# Mutating a nanobody against a Hyphomicrobiales head decoration protein

Target, the head decoration protein: MTVLTEKLGPGSCIIQEGDHFYSRDVVVVAAGVGVTYPANTVLGKITASGKYAIYNPANNDGSQTVAAILIYPVTGEDEATVLRRHCQVKAPILNWFSGATDNQKTAGITALAALGIIAR

Starting nanobody (VHH): QVQLQESGGGLVQAGGSLRLSCAASGSINSRDVVGWYRQAPGKQRELVAAILRGGWLLYANSVKGRFTISRDNAANTVYLQMNSLKPEDTAVYYCNVFRLSRDDGLLAYWGQGTQVTVSS

Modelled complex:
Amino acid sequence: MTVLTEKLGPGSCIIQEGDHFYSRDVVVVAAGVGVTYPANTVLGKITASGKYAIYNPANNDGSQTVAAILIYPVTGEDEATVLRRHCQVKAPILNWFSGATDNQKTAGITALAALGIIAR
Amino acid sequence: QVQLQESGGGLVQAGGSLRLSCAASGSINSRDVVGWYRQAPGKQRELVAAILRGGWLLYANSVKGRFTISRDNAANTVYLQMNSLKPEDTAVYYCNVFRLSRDDGLLAYWGQGTQVTVSS
Repeated sequence: MTVLTEKLGPGSCIIQEGDHFYSRDVVVVAAGVGVTYPANTVLGKITASGKYAIYNPANNDGSQTVAAILIYPVTGEDEATVLRRHCQVKAPILNWFSGATDNQKTAGITALAALGIIAR
Repeated sequence: QVQLQESGGGLVQAGGSLRLSCAASGSINSRDVVGWYRQAPGKQRELVAAILRGGWLLYANSVKGRFTISRDNAANTVYLQMNSLKPEDTAVYYCNVFRLSRDDGLLAYWGQGTQVTVSS
């Protein structure tokens, strides 16, 4: 595996993408009052509200399943562009939930692969 | 809908072997990501092994060289061969399928689990 290193910023994890519309969507991201999700945060989708929050496999509201990767930082609650399908991203610079172990990150990458998001 | 049922668990001495099977009641297609997870008492569920699209295999570092995941698409079955078992492998083992739904995003199907107990 070749490690790719680039300057961090919005969309900095993106290696390869087809048409930007095809791999991206605009969704509501709910980080919480006073909370900022950085770029490249791995997100799940809360089933009841349809809003996106940080992926955490310990949750039971739907966000325990990977749904997207955040392109731009979000504070509080806002509409945001996310990667939802069919792209390649840089695995080392993805931002995971607090306390994620290497095993949990690998499991998240497994779920991303099922979305067609290949993390290298 | 996919229903998953694990079998092959049991009590085994350290150094022994077990083969787990996961029978699916619905079809598992080549785009699905299949895997085995485990959960020990008081711990979070962790990835053991997965088969990604294209046949790529992932293993947790703790099981590399000892465990082998495979699938038989004609039989709708996923296997986990576990060799050189250690007491720390004691857990409930769960079969998992990730499927991308056009309308619902990523769907996760889980079996009920099978107990593996490795004694000293």

The site centers on a helical stretch of the target, from Asn103 to Leu115, whose exposed threonines and alanines offer a low, largely nonpolar surface. The nanobody covers it with framework Leu47, CDR1 Val33, CDR2 Leu52 and Arg53, and CDR3 Phe98, Leu100 and Leu106.

All structures and binding effects described here are computed, and none is measured. Numbering runs sequentially along each chain, without an antibody scheme. Each trial mutates the current lead, initially the starting nanobody, and is compared with it.

## Trial 1: Leu52Gln

Leu52 in CDR2 rests against target Thr110 and Ala113. Versus the current lead, the Leu52Gln variant is predicted to be a much weaker binder. It finds no reliable pose. A polar amide is probably a poor substitute for leucine over the methyl groups of these two residues.

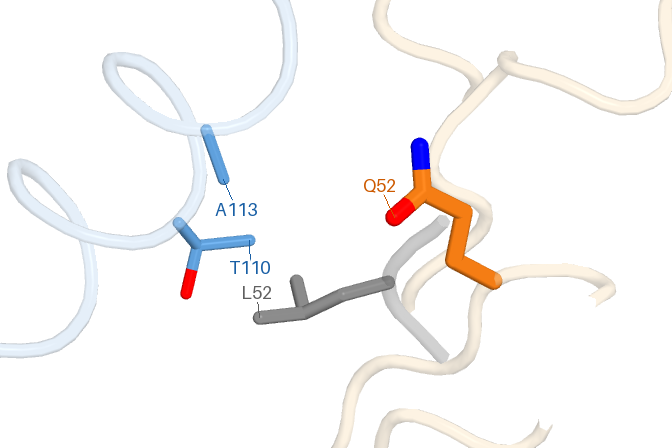
Leu52Gln overlaid on the lead's pose near target Thr110 and Ala113, with the old side chain gray, the new one orange and target residues blue. In every panel, a dashed line is a polar contact in that particular model; the discussion ignores those that don't recur across predictions.

## Trial 2: Ala50Ser, Leu52Phe and Phe98Leu

Ala50 grazes target Thr110, Leu52 covers Thr110 and Ala113, and Phe98 lies on Ala111 and Ala114. The set is predicted to be strongly affinity-reducing. No dependable placement emerges. All three mutations alter the surface facing the helix, and their effects cannot be separated.

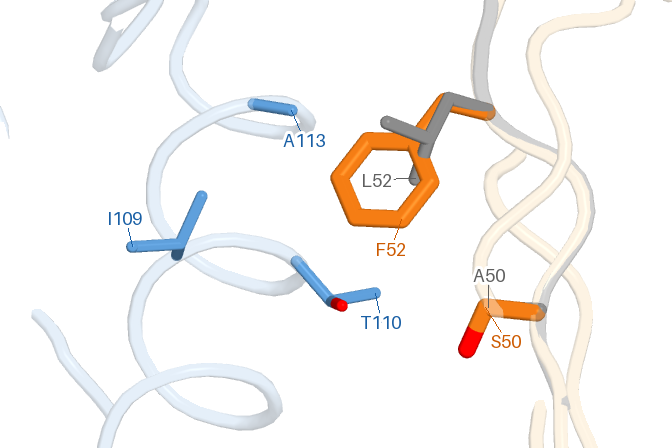
Leu52Phe and Ala50Ser overlaid on the lead's pose, with target Ile109, Thr110 and Ala113.

## Trial 3: Leu58Asp and Leu100Phe

Leu58 in CDR2 brushes target Thr106 and Thr110, while Leu100 in CDR3 meets target Leu115. Predicted binding strength is far lower than for the current lead, and the pose is uncertain. A charge beside the helix could be costly, as could a rigid ring replacing a leucine-to-leucine contact.

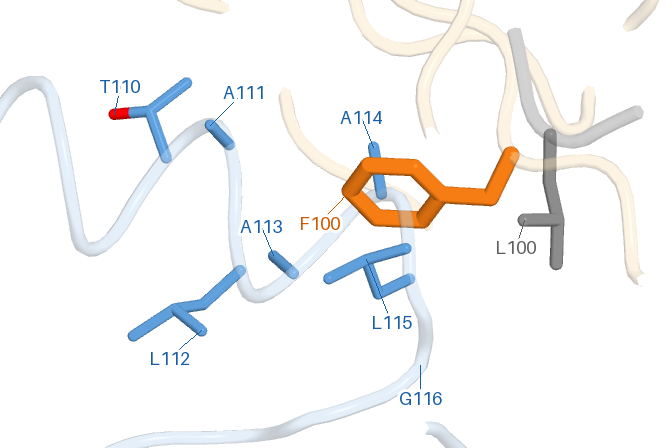
Leu100Phe overlaid on the lead's pose, with target residues Thr110 through Gly116.

## Trial 4: Arg53Tyr and Leu106Arg

Arg53 touches target Ala114 and hydrogen-bonds to its backbone. Leu106 nestles among target Thr65, Ala111, Ala114 and Leu115. With this pair, computed binding goes down sharply. The variant has no trustworthy pose. Placing a charge in the mostly nonpolar surroundings of Leu106 is a plausible cause, though the tyrosine may contribute.

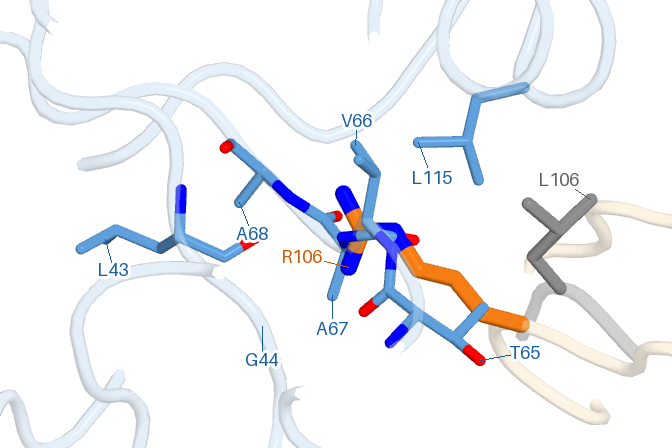
Leu106Arg overlaid on the lead's pose, with target residues including Thr65, Val66 and Leu115.

## Trial 5: Phe98Val

The ring of Phe98 lies over target Ala111 and Ala114. The model says valine greatly weakens the interface. The complex cannot be placed with assurance. Valine is short and branches next to the backbone, so it may fail to reach the helix.

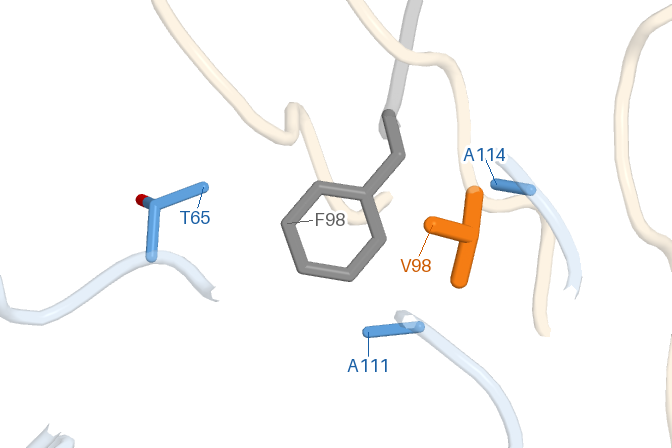
Phe98Val with target Thr65, Ala111 and Ala114.

## Trial 6: Phe98Ile

Isoleucine now replaces the same ring over target Ala111 and Ala114. Against the current lead, this variant is expected to be a far weaker binder. Again no pose is convincing. One more carbon than valine does not help, suggesting that early branching suits this position poorly and that hydrophobicity alone is insufficient.

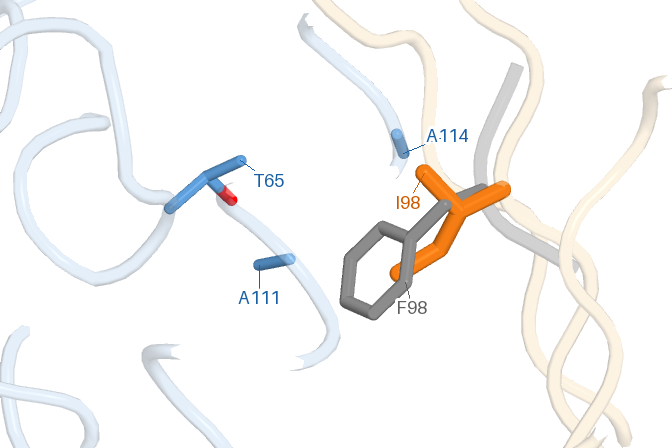
Phe98Ile overlaid on the lead's pose, with target Thr65, Ala111 and Ala114.

## Trial 7: Phe98Gln

Glutamine brings a polar side chain to the spot where Phe98 contacts target Ala111 and Ala114. The mutation is predicted to be affinity-enhancing. Gln98 keeps the Ala111 contact and hydrogen-bonds to target Thr110, while binder Leu58 settles onto target Thr106. Its flexible stem probably reaches the helix as valine and isoleucine cannot, and its amide can pair with a threonine hydroxyl. This variant becomes the current lead.

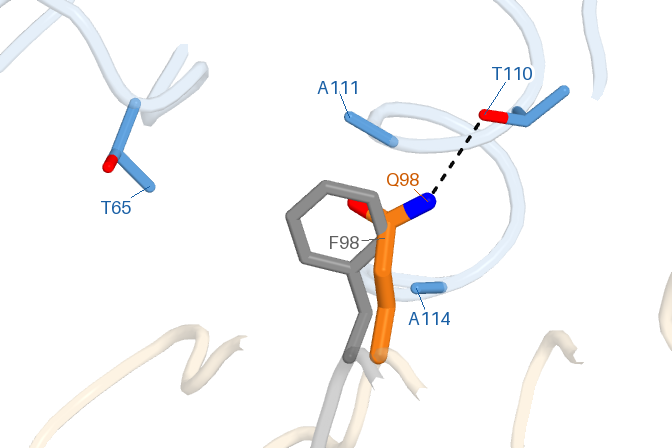
Phe98Gln with target Thr65, Thr110, Ala111 and Ala114.

## Trial 8: Leu106Trp

Leu106 occupies the hollow formed by target Thr65, Ala111, Ala114 and Leu115. Modelled binding strength with tryptophan is lower than for the current lead. The nanobody adopts a different pose, with Trp106 against target Tyr22 and Arg85. The indole is probably too large for the original hollow.

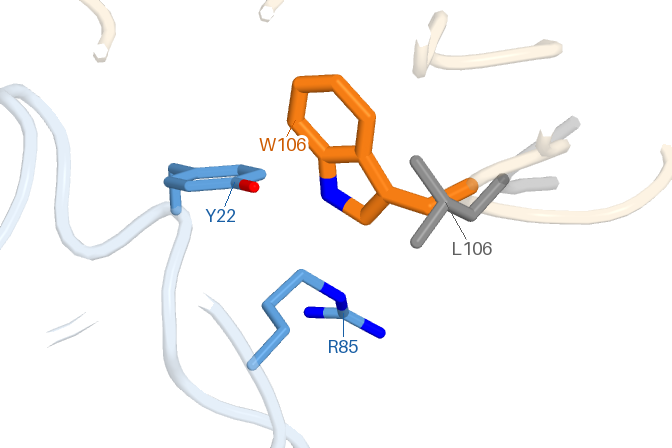
Leu106Trp with target Tyr22 and Arg85, the previous binder overlaid on the new pose.

## Trial 9: Arg53Lys

In the current lead, Arg53 only skims target Ala113 through Gly116. With lysine, predicted binding drops steeply. Lys53 holds no lasting contact, and the hydrogen bond from binder Gln98 to target Thr110 disappears. Keeping the positive charge is evidently insufficient, but the slight contacts of Arg53 do not explain so large a loss.

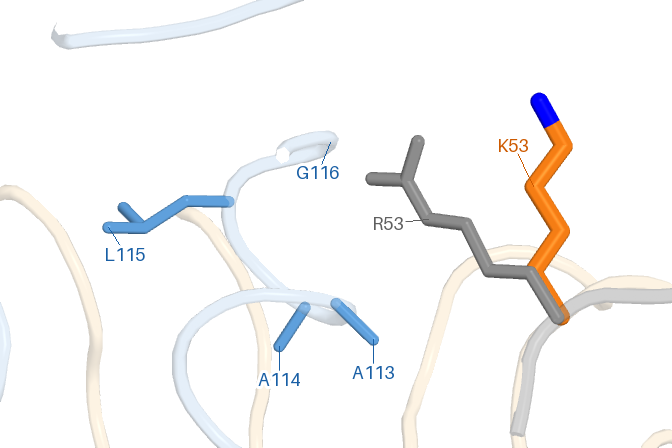
Arg53Lys with target Ala113, Ala114, Leu115 and Gly116.

## Trial 10: Trp56Glu, Gly105Asp and Leu106Ile

Trp56 in CDR2 and Gly105 in CDR3 make no consistent target contact, while Leu106 sits among target Thr65, Ala111, Ala114 and Leu115. The model says these mutations together strengthen the interface.

Asp105 forms salt bridges with target Lys45 and Arg84. Binder Asp103 and Asp104 gain backbone hydrogen bonds to Arg84, and Asp104 also pairs with target Arg85. Ile106 retains the leucine's contacts and adds target Val66, while Glu56 stays clear of the target.

An acidic CDR3 meeting a basic patch is a likely source of the gain, although no mutation is isolated. The Gln98 hydrogen bond to target Thr110 is lost, so it appears dispensable here. All three mutations enter the current lead.

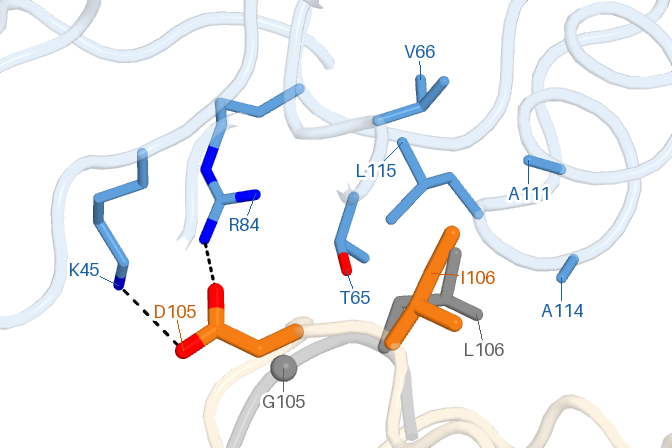
Leu106Ile and Gly105Asp with target Lys45, Thr65, Val66, Arg84, Ala111, Ala114 and Leu115.

## Trial 11: Arg53Lys and Leu100Phe

Arg53 now lightly touches target His86 as well as Ala113 through Gly116, and Leu100 rests on target Leu115. Versus the current lead, the double mutant is predicted to bind much more weakly. It has no reliable pose. Both mutations appear in earlier unfavorable variants, and the new salt bridges seem unable to offset the pair.

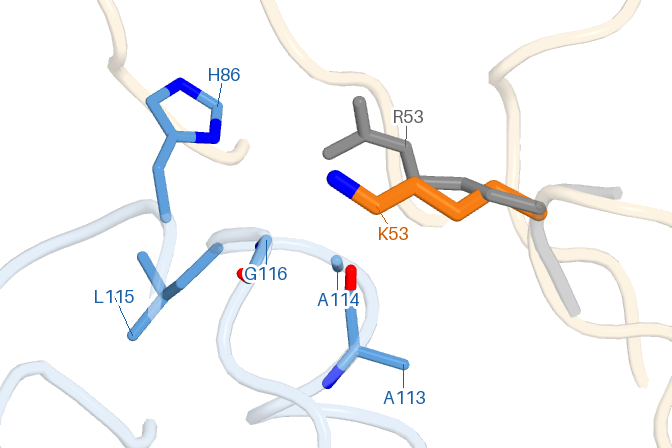
Arg53Lys overlaid on the lead's pose, with target His86 and Ala113 through Gly116.

## Trial 12: Arg53Pro and Ala108Pro

Arg53 has only glancing contacts with target His86 and the end of the helix, and Ala108 in CDR3 has no stable partner. The pair is predicted to be affinity-enhancing. Pro53 sits against target Ala113, Pro108 grazes target Thr65, and binder Val33 gains contact with target Thr110.

Proline restricts the backbone and offers a compact nonpolar ring, which may suit the helix better than a mobile lysine or arginine. Position 53 apparently needs no charge, though neither proline can be credited alone. Both are carried into the current lead.

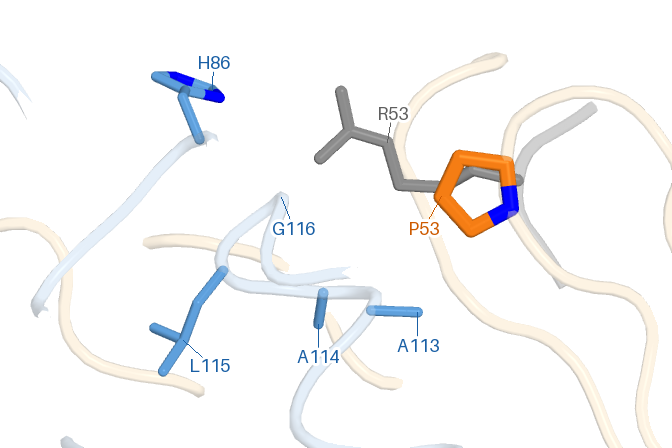
Arg53Pro with target His86, Ala113, Ala114, Leu115 and Gly116.

## Trial 13: Leu100Phe

Leu100, which contacts target Leu115, is now mutated alone. Computed binding strength is far below that of the current lead. Phe100 still touches Leu115, so the contacts do not explain the drop, though the larger ring may fit awkwardly. This mutation could also account for some of the loss in trials 3 and 11.

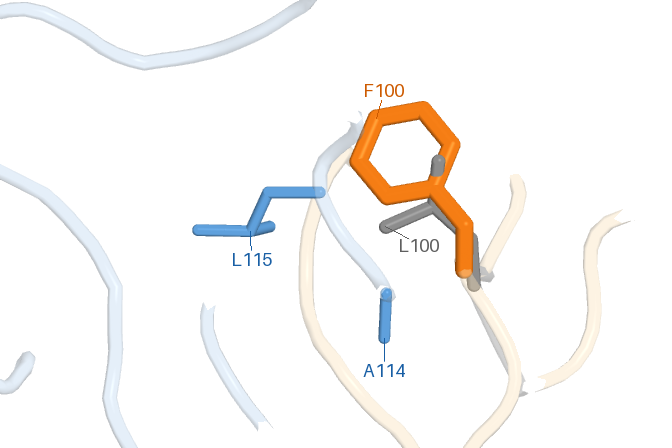
Leu100Phe with target Ala114 and Leu115.

## Trial 14: Arg31Lys

Arg31 in CDR1 just reaches target His86. With lysine, predicted binding stays about the same. Lys31 has no persistent contact, suggesting that this peripheral touch contributes little. The current lead keeps arginine.

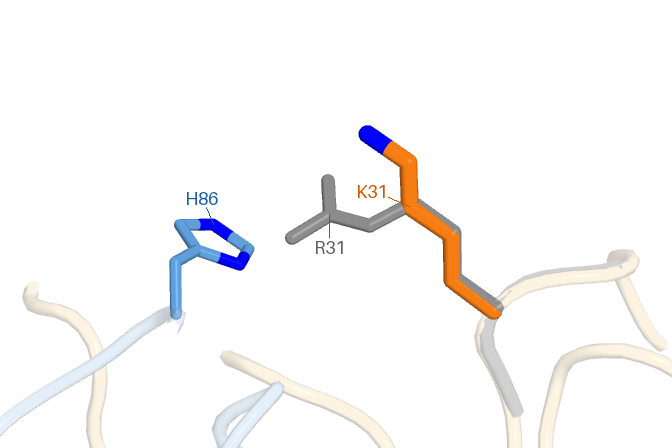
Arg31Lys with target His86.

## Trial 15: Asp104Trp, Asp105His and Ile106Met

Asp104 engages target Arg84 and Arg85, Asp105 pairs with target Lys45 and Arg84, and Ile106 fills the neighboring hollow. The model says the three mutations severely weaken the interface. No credible pose remains. Removing both carboxylates that face the basic patch is a likely reason, but tryptophan's bulk or the methionine may also matter.

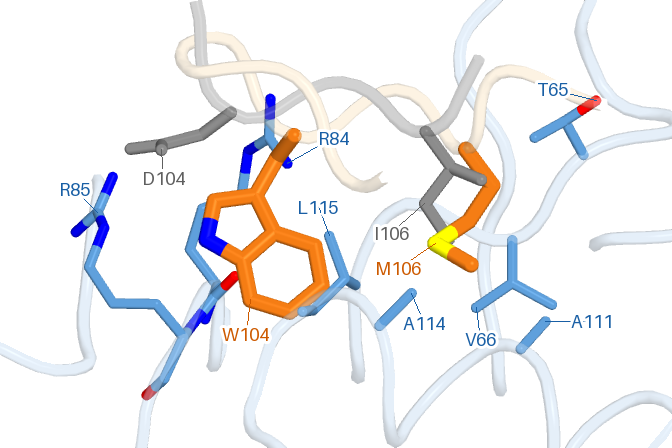
Ile106Met and Asp104Trp overlaid on the lead's pose, with target residues including Val66, Arg84, Arg85 and Leu115.

## Trial 16: Ile28Leu, Arg31Lys and Leu107Ile

Ile28 in CDR1 and Leu107 in CDR3 have no regular target contact, and Arg31 brushes target His86. This variant is predicted to be about as good a binder as the current lead. None of the new side chains engages the target steadily, consistent with conservative changes outside the core. The lead is unchanged.

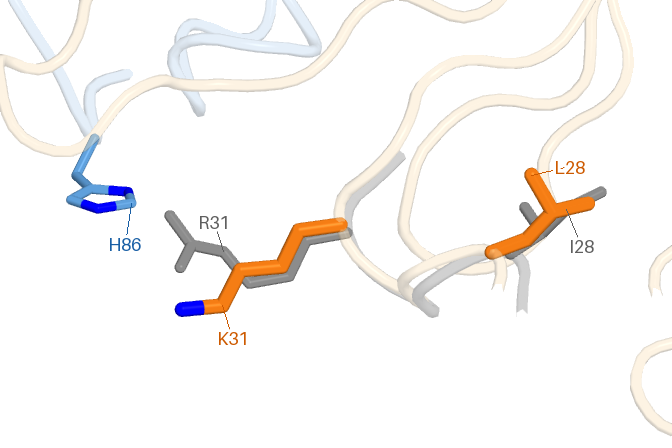
Arg31Lys and Ile28Leu with target His86.

## Trial 17: Arg31Lys and Val34Leu

Arg31 lies at the edge of target His86, while Val34 in CDR1 has no sustained target contact. The pair is predicted to be roughly affinity-neutral. Neither replacement holds a contact, and the extra carbon at position 34 seems tolerated. Neither is carried forward.

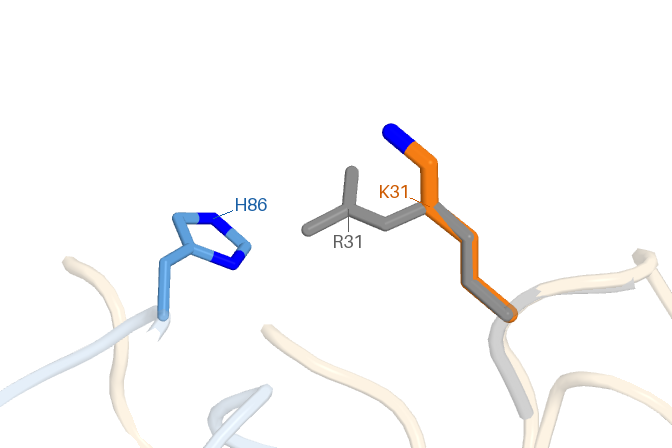
Arg31Lys, from the double mutant, with target His86.

## Trial 18: Ala50Asn and Leu58Gln

Ala50 now sits against target Thr110, and Leu58 lightly contacts target Thr106 and Thr110. Predicted binding strength is much lower than for the current lead. Both new side chains touch Thr110, and Asn50 hydrogen-bonds to it, but binder Val33 loses its contact there. The amides may crowd the threonine and shed water at a cost that the hydrogen bond does not repay.

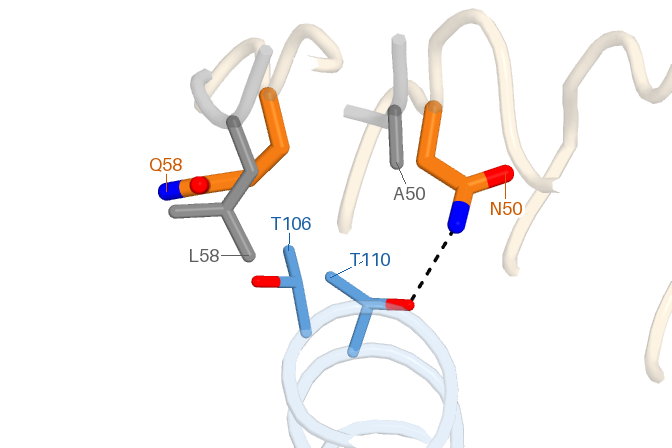
Leu58Gln and Ala50Asn with target Thr106 and Thr110.

## The final design

The best design overall comes from trial 12 and carries Arg53Pro, Trp56Glu, Phe98Gln, Gly105Asp, Leu106Ile and Ala108Pro. It is predicted to bind far better than the starting nanobody, with a confidently modelled interface.

Final sequence: QVQLQESGGGLVQAGGSLRLSCAASGSINSRDVVGWYRQAPGKQRELVAAILPGGELLYANSVKGRFTISRDNAANTVYLQMNSLKPEDTAVYYCNVQRLSRDDDILPYWGQGTQVTVSS

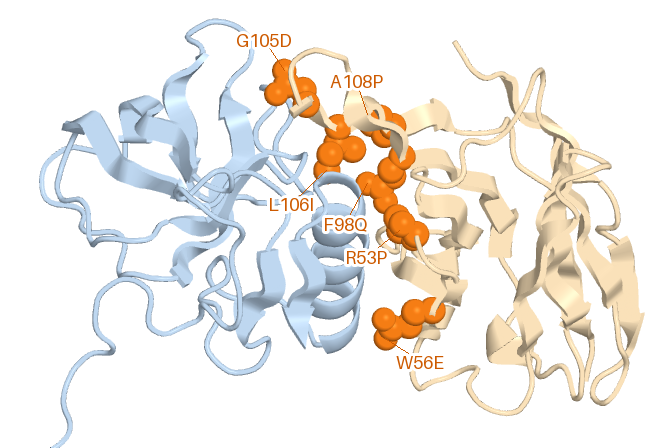
The final complex, with the target pale blue, the binder pale orange and side chains that differ from the start as orange spheres.

## What this target wants from a binder

The predictions favor compact nonpolar side chains along the target helix. Binder Val33, Ala50, Leu52 and Pro53 together cover target Thr110, Ala113 and Ala114. Framework Leu47 lies on target Thr106 and Ala107 and makes a backbone hydrogen bond to Asn103, while framework Gln44 hydrogen-bonds to target Gln104.

In CDR3, the predictions favor glutamine at 98 against target Ala111, leucine at 100 against target Leu115, and a medium aliphatic residue such as isoleucine at 106. Aspartates at 104 and 105 extend the interface to target Lys45, Arg84 and Arg85. Conservative changes at binder positions 28, 31, 34 and 107 make little predicted difference.

The computed results argue against glutamine at 52, lysine at 53, valine or isoleucine at 98, phenylalanine at 100 and tryptophan at 106. On evidence from combined mutations only, they also discourage polar residues at 50 and 58, arginine at 106, and loss of the two aspartates. Overall, they favor a close fit on the helix, with negative charge reaching the basic patch beside it.